Scientist: The target is a YCII-related domain-containing protein, with this sequence: MHFIIIARDFKDEKALERRMAARTEHLKNADKLREEGKLVYAAALLNEEGKMAGSIMAVNFDSEAELNETWIKNEPYVLGKVWETVEINKAAPAPVTQDRK

The starting nanobody, numbered sequentially along its chain, is: QVQLVESGGGLVQAGDSLTLSCAASGRGYIIFVTGWFRQHPGKEREFVASIEAIGGSTYYADSVKGRFTISRDDVKNMVYLQMNSLKPEDTAVYYCAAGIRFGALLRAEEFDYWGQGTQVTVSS

Computed backbone of the complex, before any changes:
């Protein structure tokens, strides 16, 4: 099942500092998801000042329950209080985003 | 949107036990905290219990501590409130609530989604 994850960071003055502190472990976890075929795309969402303030991730899991249990519960940006909210959307990839060349 | 549906309410006698269930469904946000609140006739909702999705930490109001147990089933996306040694003072409408922000949520205004409630009546 394909999911689009939209996460928004906390808005307190220390939120970006917490993001930077957790970023190395977040990227390691993202690499692991990629190797397992579970990560399709990831990007930081930027605010008007060009600073990181959220994340978008396109992922594959068998269910929302698996996504929560095997990823979110151990996600460095969750445990590090970087992401305040995490929106989950079931998604169907458009044909244009698959290998057409 | 997140939808919450309570079940398991009813009429029981003092000293009895009852289990309330909360089923969460719908698309939307990760639920980081699920809680139970209750509303006595003519009063505001009061906190009963809550459980965090991450780490499984539980919190209880003093009035129910030792008698009520909150638990979760992640596979079924269910949260339960086991109510033992019920007293007439426990008579209320019980509401399930969900918080989409990470953290310990103990106040009603901190929860983002609410069920419609289930009546629990404890006769003496």
């Amino acid at each position: 099942m394909h999911f689009i994850i939209i996460a928004r960071d906390f808005k307190d003055e220390k939120a970006l500092e917490r993001r930077m502190a957790a970023r190395t472990e977040h990227l390691k976890n993202a690499d692991k998801l990629r190797e397992e075929g579970k990560l399709v795309y990831a990007a930081a969402l930027l605010n008007e000042e060009g600073k990181m303030a959220g994340s978008i991730m396109a992922v594959n899991f068998d269910s929302e329950a698996e996504l929560n249990e095997t990823w979110i519960k151990n996600e460095p940006y969750v445990l590090g209080k970087v992401w305040e909210t995490v929106e989950i959307n079931k998604a169907a990839p458009a044909p244009v985003t698959q290998d057409r060349k | 949107q997140v939808q919450l549906v309570e079940s398991g309410g009813g009429l029981v006698q003092a000293g009895d036990s009852l289990t309330l269930s909360c089923a969460a469904s719908g698309r939307g946000y990760i639920i980081f905290v699920t809680g139970w609140f209750r509303q006595h006739p003519g009063k505001e909702r009061e906190f009963v219990a809550s459980i965090e999705a991450i780490g499984g930490s539980t919190y209880y109001a003093d009035s129910v501590k030792g008698r009520f147990t909150i638990s979760r089933d992640d596979v079924k996306n269910m949260v339960y409130l086991q109510m033992n040694s019920l007293k007439p003072e426990d008579t209320a409408v019980y509401y399930c609530a969900a918080g989409i922000r990470f953290g310990a949520l103990l106040r009603a205004e901190e929860f983002d989604y609410w069920g419609q409630g289930t009546q629990v009546t404890v006769s003496s």

Colleague: All the structures and binding outcomes here come from prediction, and none from measurement.

Scientist: The first design makes the substitution I54F in the binder's CDR2. Does it gain or lose predicted affinity compared with its parent, the starting nanobody?

Colleague: Neither; predicted affinity is about the same, so the parent stays. The binder's Ile54 rests against the target's Lys73 and Val78. Phenylalanine keeps Lys73 but trades Val78 for the target's Asn68 and Ile72, and that exchange seems to come out even.

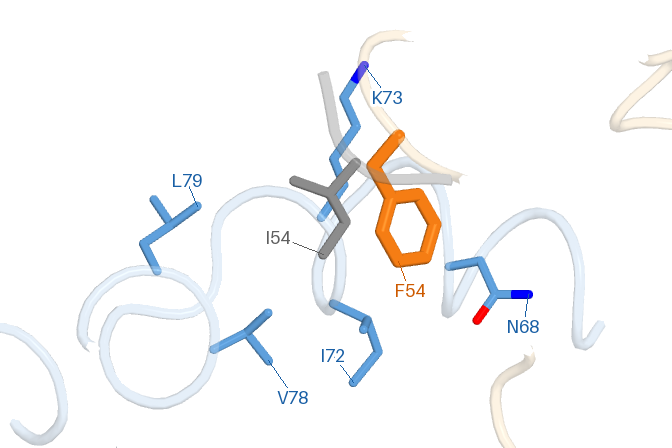
Close-up of I54F, with the old side chain in gray, the new one in orange, and target residues Asn68, Ile72, Lys73, Val78 and Leu79 in blue. The close-ups each come from a single predicted structure, whose polar contacts are dashed; the text follows the consensus of the predictions, so the two can differ.

Scientist: Suppose I claim that a design with G28S and I30L, both in CDR1, binds about as well as the parent. True or false?

Colleague: False; it is predicted to bind worse, and is dropped. Serine preserves the backbone hydrogen bond from binder position 28 to the target's Ile88. Leucine keeps Ile30's contacts with the target's Ile72 and Val86, including the backbone bond to Val86, but no longer reaches Ile88. Isoleucine's branching may fit this hydrophobic patch better, though either substitution could be responsible.

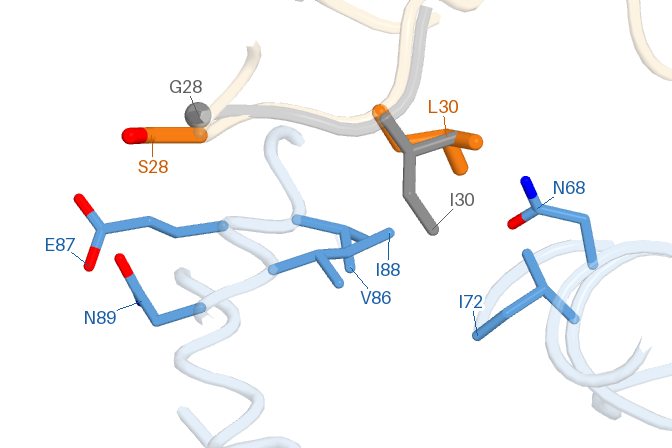
G28S and I30L, shown with target residues including Ile72, Val86 and Ile88.

Scientist: Does pairing Y29V with I30L in CDR1 give tighter binding than the parent has?

Colleague: No, the modelled binding is less tight, and neither is kept. The binder's Tyr29 lies across Thr85 and Glu87 on a target strand, which the smaller valine only grazes. Leu30 again misses the target's Ile88. That repeated loss makes I30L a suspect, but it is not tested alone.

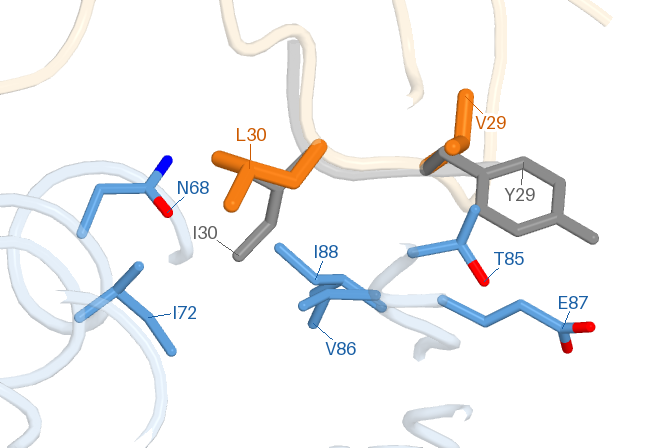
Y29V and I30L beside the target's Ile72 and Thr85 through Ile88.

Scientist: Back in CDR2, will I54V let the binder engage the target more strongly?

Colleague: No, it is expected to bind about as strongly, so Ile54 stays. The shorter valine still meets the target's Val78 but gives up Lys73. With phenylalanine also tolerated, this position appears to accept hydrophobic side chains of quite different sizes.

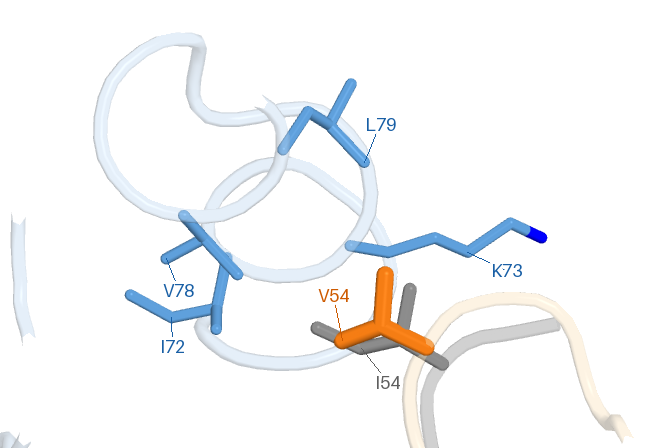
I54V with the target's Ile72, Lys73, Val78 and Leu79.

Scientist: Explain whether R101G, in CDR3, gains or loses affinity.

Colleague: It loses a great deal of predicted affinity and is discarded. The binder's Arg101 lies against the target's Glu84, whereas the glycine design cannot be placed reliably on the target. Glycine removes the side chain and frees the backbone, which may unsettle the loop, including the hydrogen bond from neighbouring Phe102 to the target.

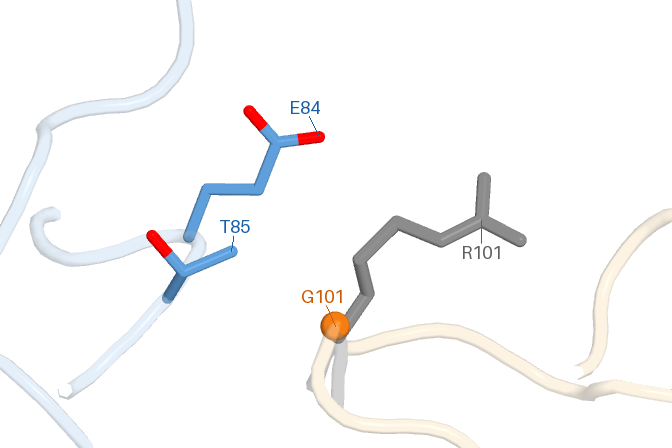
R101G next to the target's Glu84 and Thr85.

Scientist: True or false: with F102V, one residue further along CDR3, the design and the parent bind about equally.

Colleague: False; the design is predicted to bind better, and it becomes the parent. The binder's Phe102 leans on the target's Lys81, while valine sits against the target's Phe10 and Glu84. The backbone hydrogen bond to Glu84 survives. Valine is compact and favors an extended backbone, so it may suit pairing with this strand while finding a hydrophobic partner in Phe10.

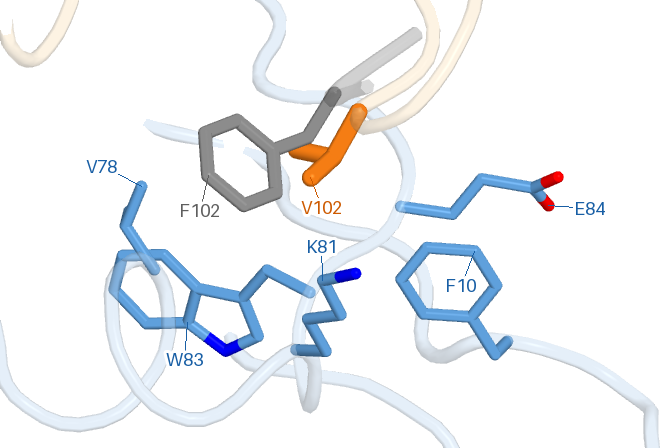
F102V among target residues Phe10, Val78, Lys81, Trp83 and Glu84.

Scientist: Does F32L in CDR1 make the binder hold more tightly than this new parent?

Colleague: No, far less tightly in the prediction, so Phe32 is retained. Its ring touches the target's Val86 in the parent, and with leucine no dependable bound arrangement emerges. Leucine is hydrophobic too, which suggests that the ring's size or flat shape matters, at the interface or in supporting the binder's own loops.

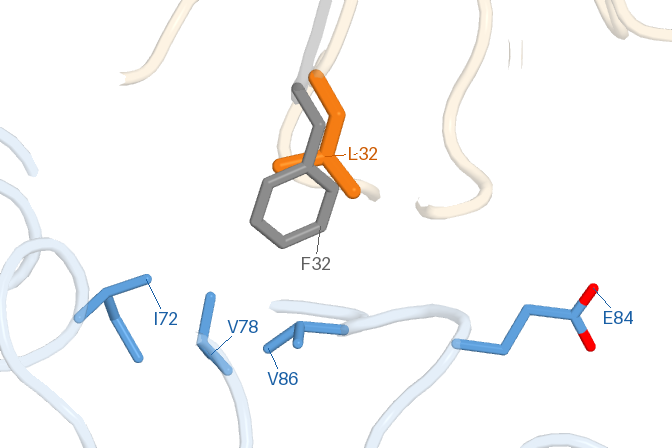
F32L with the target's Ile72, Val78, Glu84 and Val86.

Scientist: Will I30R in CDR1, together with I100A in CDR3, strengthen the interaction?

Colleague: No, the computed binding is much weaker, and the parent stands. In the parent, Ile30 nestles among the target's Ile72, Val86 and Ile88, and the binder's Ile100 meets the target's Thr85. The new complex is too uncertain to read contacts from. Arginine would bring a charge into a hydrophobic patch, and alanine would offer Thr85 less surface, but their effects cannot be separated.

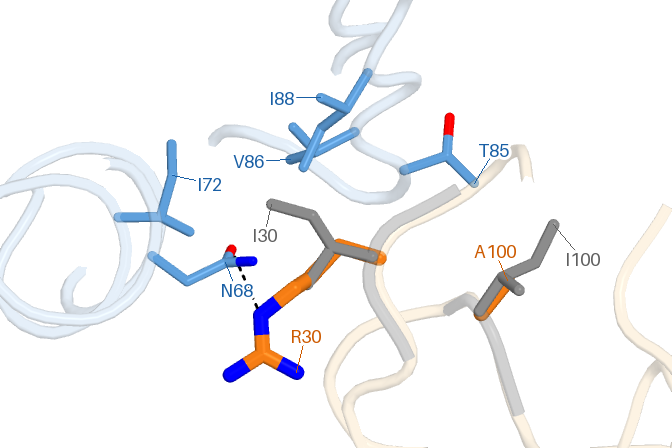
I30R and I100A near target residues Ile72, Thr85, Val86 and Ile88.

Scientist: What about G28M in CDR1: is affinity gained or lost?

Colleague: Predicted affinity is lost, by a wide margin, so glycine stays. The binder's Gly28 forms a backbone hydrogen bond with the target's Ile88, and the methionine design finds no convincing placement. There may be little room for a side chain where the backbones meet, or the loop may need a bend that glycine makes most easily.

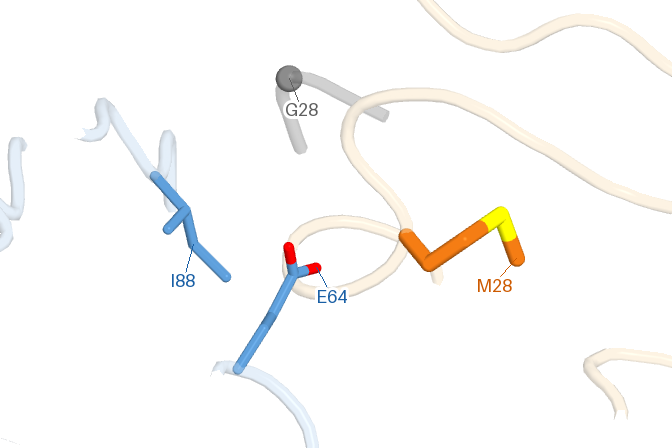
G28M laid onto the parent's pose, with the target's Glu64 and Ile88.

Scientist: My next claim is that F32V in CDR1 leaves binding about equal to the parent's. True or false?

Colleague: False; it is modelled to bind worse and is not kept. Where the binder's Phe32 reaches the target's Val86, valine makes no consistent contact with the target. It is probably too short. As with leucine, a smaller aliphatic group fails to replace the ring, although the contacts don't explain why leucine costs more.

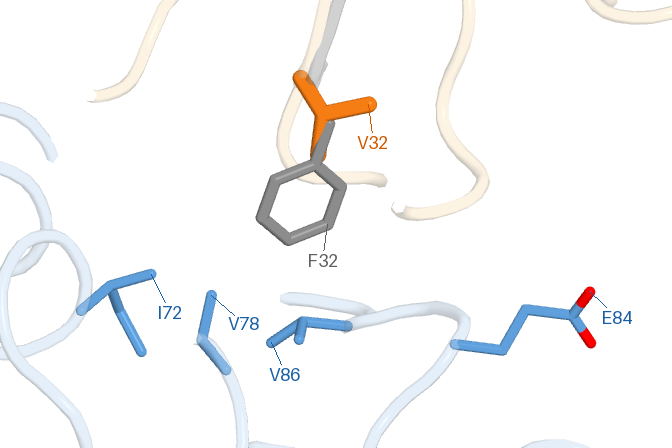
F32V and target residues Ile72, Val78, Glu84 and Val86.

Scientist: Does the Y29G design, also changed in CDR1, bind more tightly than the parent?

Colleague: No, it is predicted to bind far less tightly, and is set aside. In this parent, Tyr29 covers the target's Thr85, Val86 and Glu87. With glycine, the binder's position on the target becomes uncertain. Losing the ring plausibly both strips away that packing and loosens the segment that pairs with the target strand.

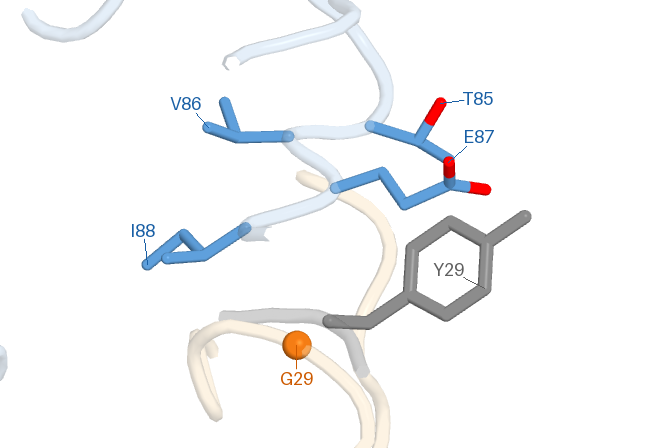
Y29G alongside the target's Thr85, Val86, Glu87 and Ile88.

Scientist: At the same position, will Y29K let the binder engage more strongly?

Colleague: No, much less strongly by prediction, so Tyr29 remains. Lysine does form a salt bridge with the target's Glu87, but the tyrosine's broad contact from Thr85 to Glu87 is gone. An ion pair competing with water may be poor compensation. The valine, glycine and lysine designs all fit a need for a ring here.

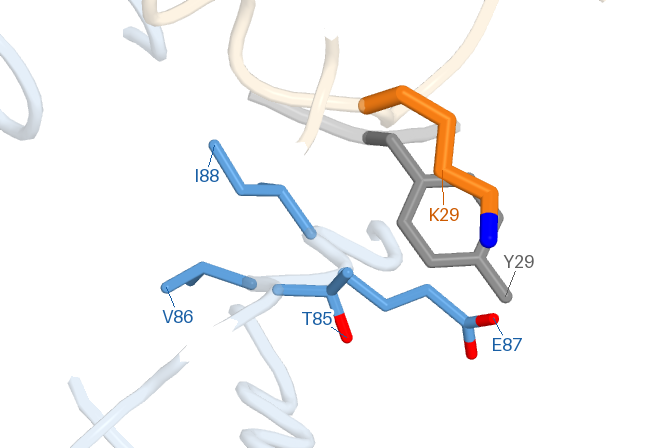
Y29K with target residues Thr85 through Ile88.

Scientist: Tell me whether R101Q in CDR3 gains or loses affinity against the parent.

Colleague: It loses computed affinity, and arginine is kept. In this parent, Arg101 both rests on the target's Glu84 and forms a salt bridge with it. Glutamine preserves the packing but, being neutral, cannot make the bridge. The loss is milder than with glycine, suggesting that the side chain's length and its charge each contribute.

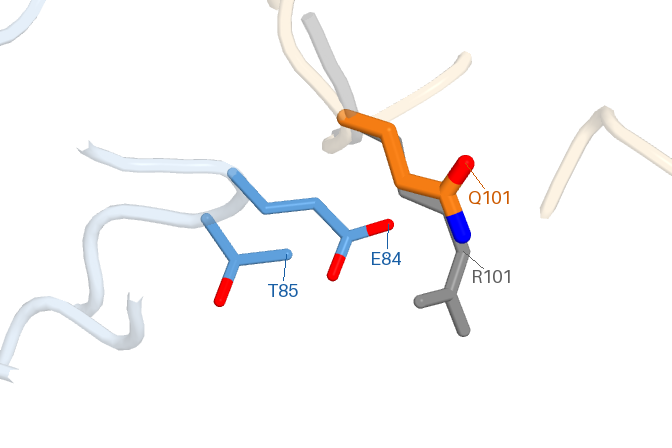
R101Q beside the target's Glu84 and Thr85.

Scientist: A design with G28F in CDR1 binds about as well as the parent: true or false?

Colleague: False; it is expected to bind far worse, and the parent is unchanged. No trustworthy complex emerges, so the fate of the binder's backbone bond from position 28 to the target's Ile88 is unclear. A rigid ring fares as badly as flexible methionine, consistent with either tight space or a backbone shape that depends on glycine.

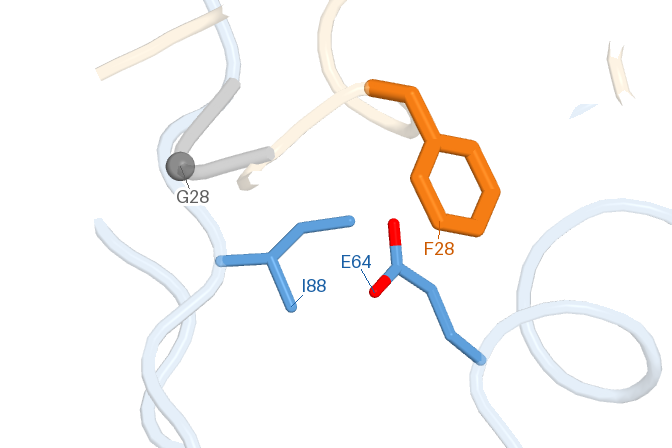
G28F laid onto the parent's pose, near target residues Glu64 and Ile88.

Scientist: Does combining V33S in CDR1 with A53F in CDR2 make binding tighter?

Colleague: Yes, the predicted binding is tighter, and this design becomes the parent. Binder position 33 has no lasting contact with the target as either valine or serine. Nor does Ala53, but Phe53 reaches Asn68 and Lys73 on the target's helical surface, where a ring can lie along the lysine's hydrocarbon stem. That is a plausible source of the gain, though an indirect effect of V33S cannot be excluded.

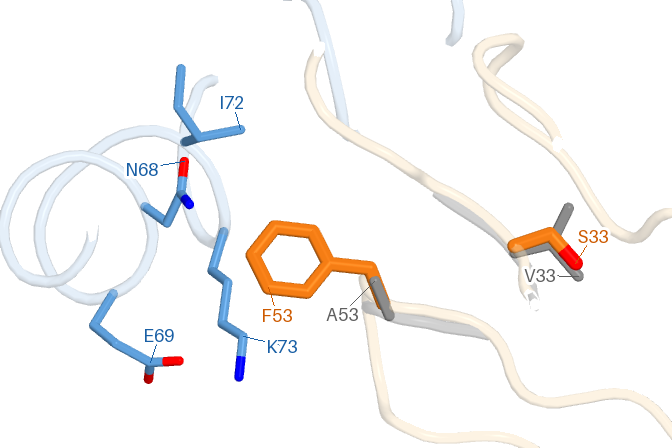
V33S and A53F with the target's Asn68, Glu69, Ile72 and Lys73.

Scientist: From there, will Y29F in CDR1 plus F53Y in CDR2 let the binder engage more strongly?

Colleague: No, less strongly in the model, so neither is adopted. One ring loses a hydroxyl and the other gains one. The binder's Phe29 covers the target's Thr85, Val86 and Glu87 just as tyrosine does, while its Tyr53 keeps the target's Lys73 but loses Asn68. The contacts hint at position 53, but the missing hydroxyl at 29 could matter too.

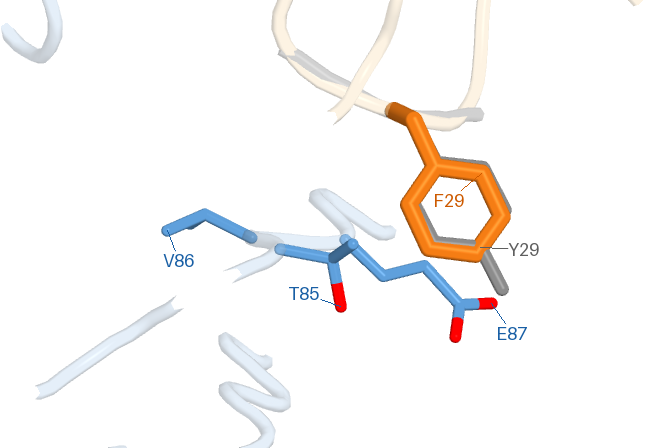
Y29F against the target's Thr85, Val86 and Glu87.

Scientist: Does R101Y in CDR3 gain or lose affinity relative to the parent?

Colleague: It loses predicted affinity, so Arg101 stays. Arginine touches the target's Glu84 in this parent, though without a salt bridge. Tyrosine keeps that contact and adds the target's Thr85, yet elsewhere the binder's Ile30 parts from the target's Ile88. The ring may shift the binder along the strand, and losing a positive charge near Glu84 may also hurt.

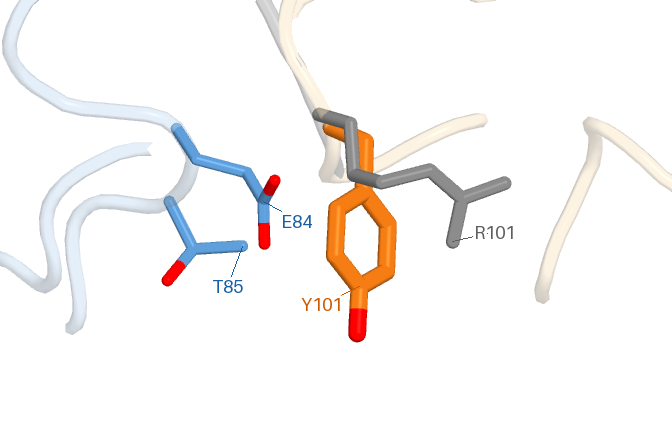
R101Y with target residues Glu84 and Thr85.

Scientist: Which design comes out best overall?

Colleague: The one carrying V33S, A53F and F102V. It is predicted to bind far better than the starting nanobody, with moderate confidence in the modelled interface. Its sequence is: QVQLVESGGGLVQAGDSLTLSCAASGRGYIIFSTGWFRQHPGKEREFVASIEFIGGSTYYADSVKGRFTISRDDVKNMVYLQMNSLKPEDTAVYYCAAGIRVGALLRAEEFDYWGQGTQVTVSS

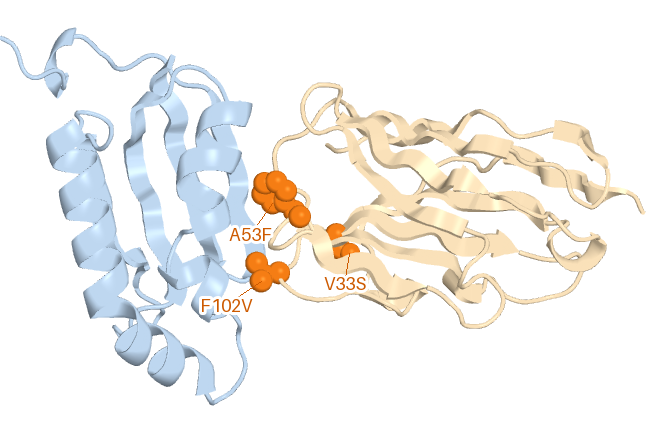
The whole final complex, with the target in pale blue, the binder in pale orange, and the side chains that differ from the start as orange spheres.

Scientist: So what does this target want from a binder?

Colleague: The predictions favor backbone pairing along its strand, with the binder's Gly28, Ile30 and Val102 bonded to the target's Ile88, Val86 and Glu84, respectively. In CDR1 they favor glycine at 28, tyrosine at 29 lying over the strand, and Ile30 and Phe32 against the hydrophobic patch around the target's Ile72 and Val86. In CDR3 they favor a long, positive arginine at 101 near the target's Glu84 and a compact valine at 102 beside the target's Phe10. On the helical side, they favor phenylalanine at binder position 53, seen only together with Ser33, while 54 accepts isoleucine, valine or phenylalanine.

They disfavor bulk at binder position 28, removing the rings at 29 or 32, and replacing Arg101. Changing Ile30 also looks risky, though that evidence comes only from paired substitutions. A new salt bridge or an added contact seems a poor trade when it costs existing packing along the target's strand.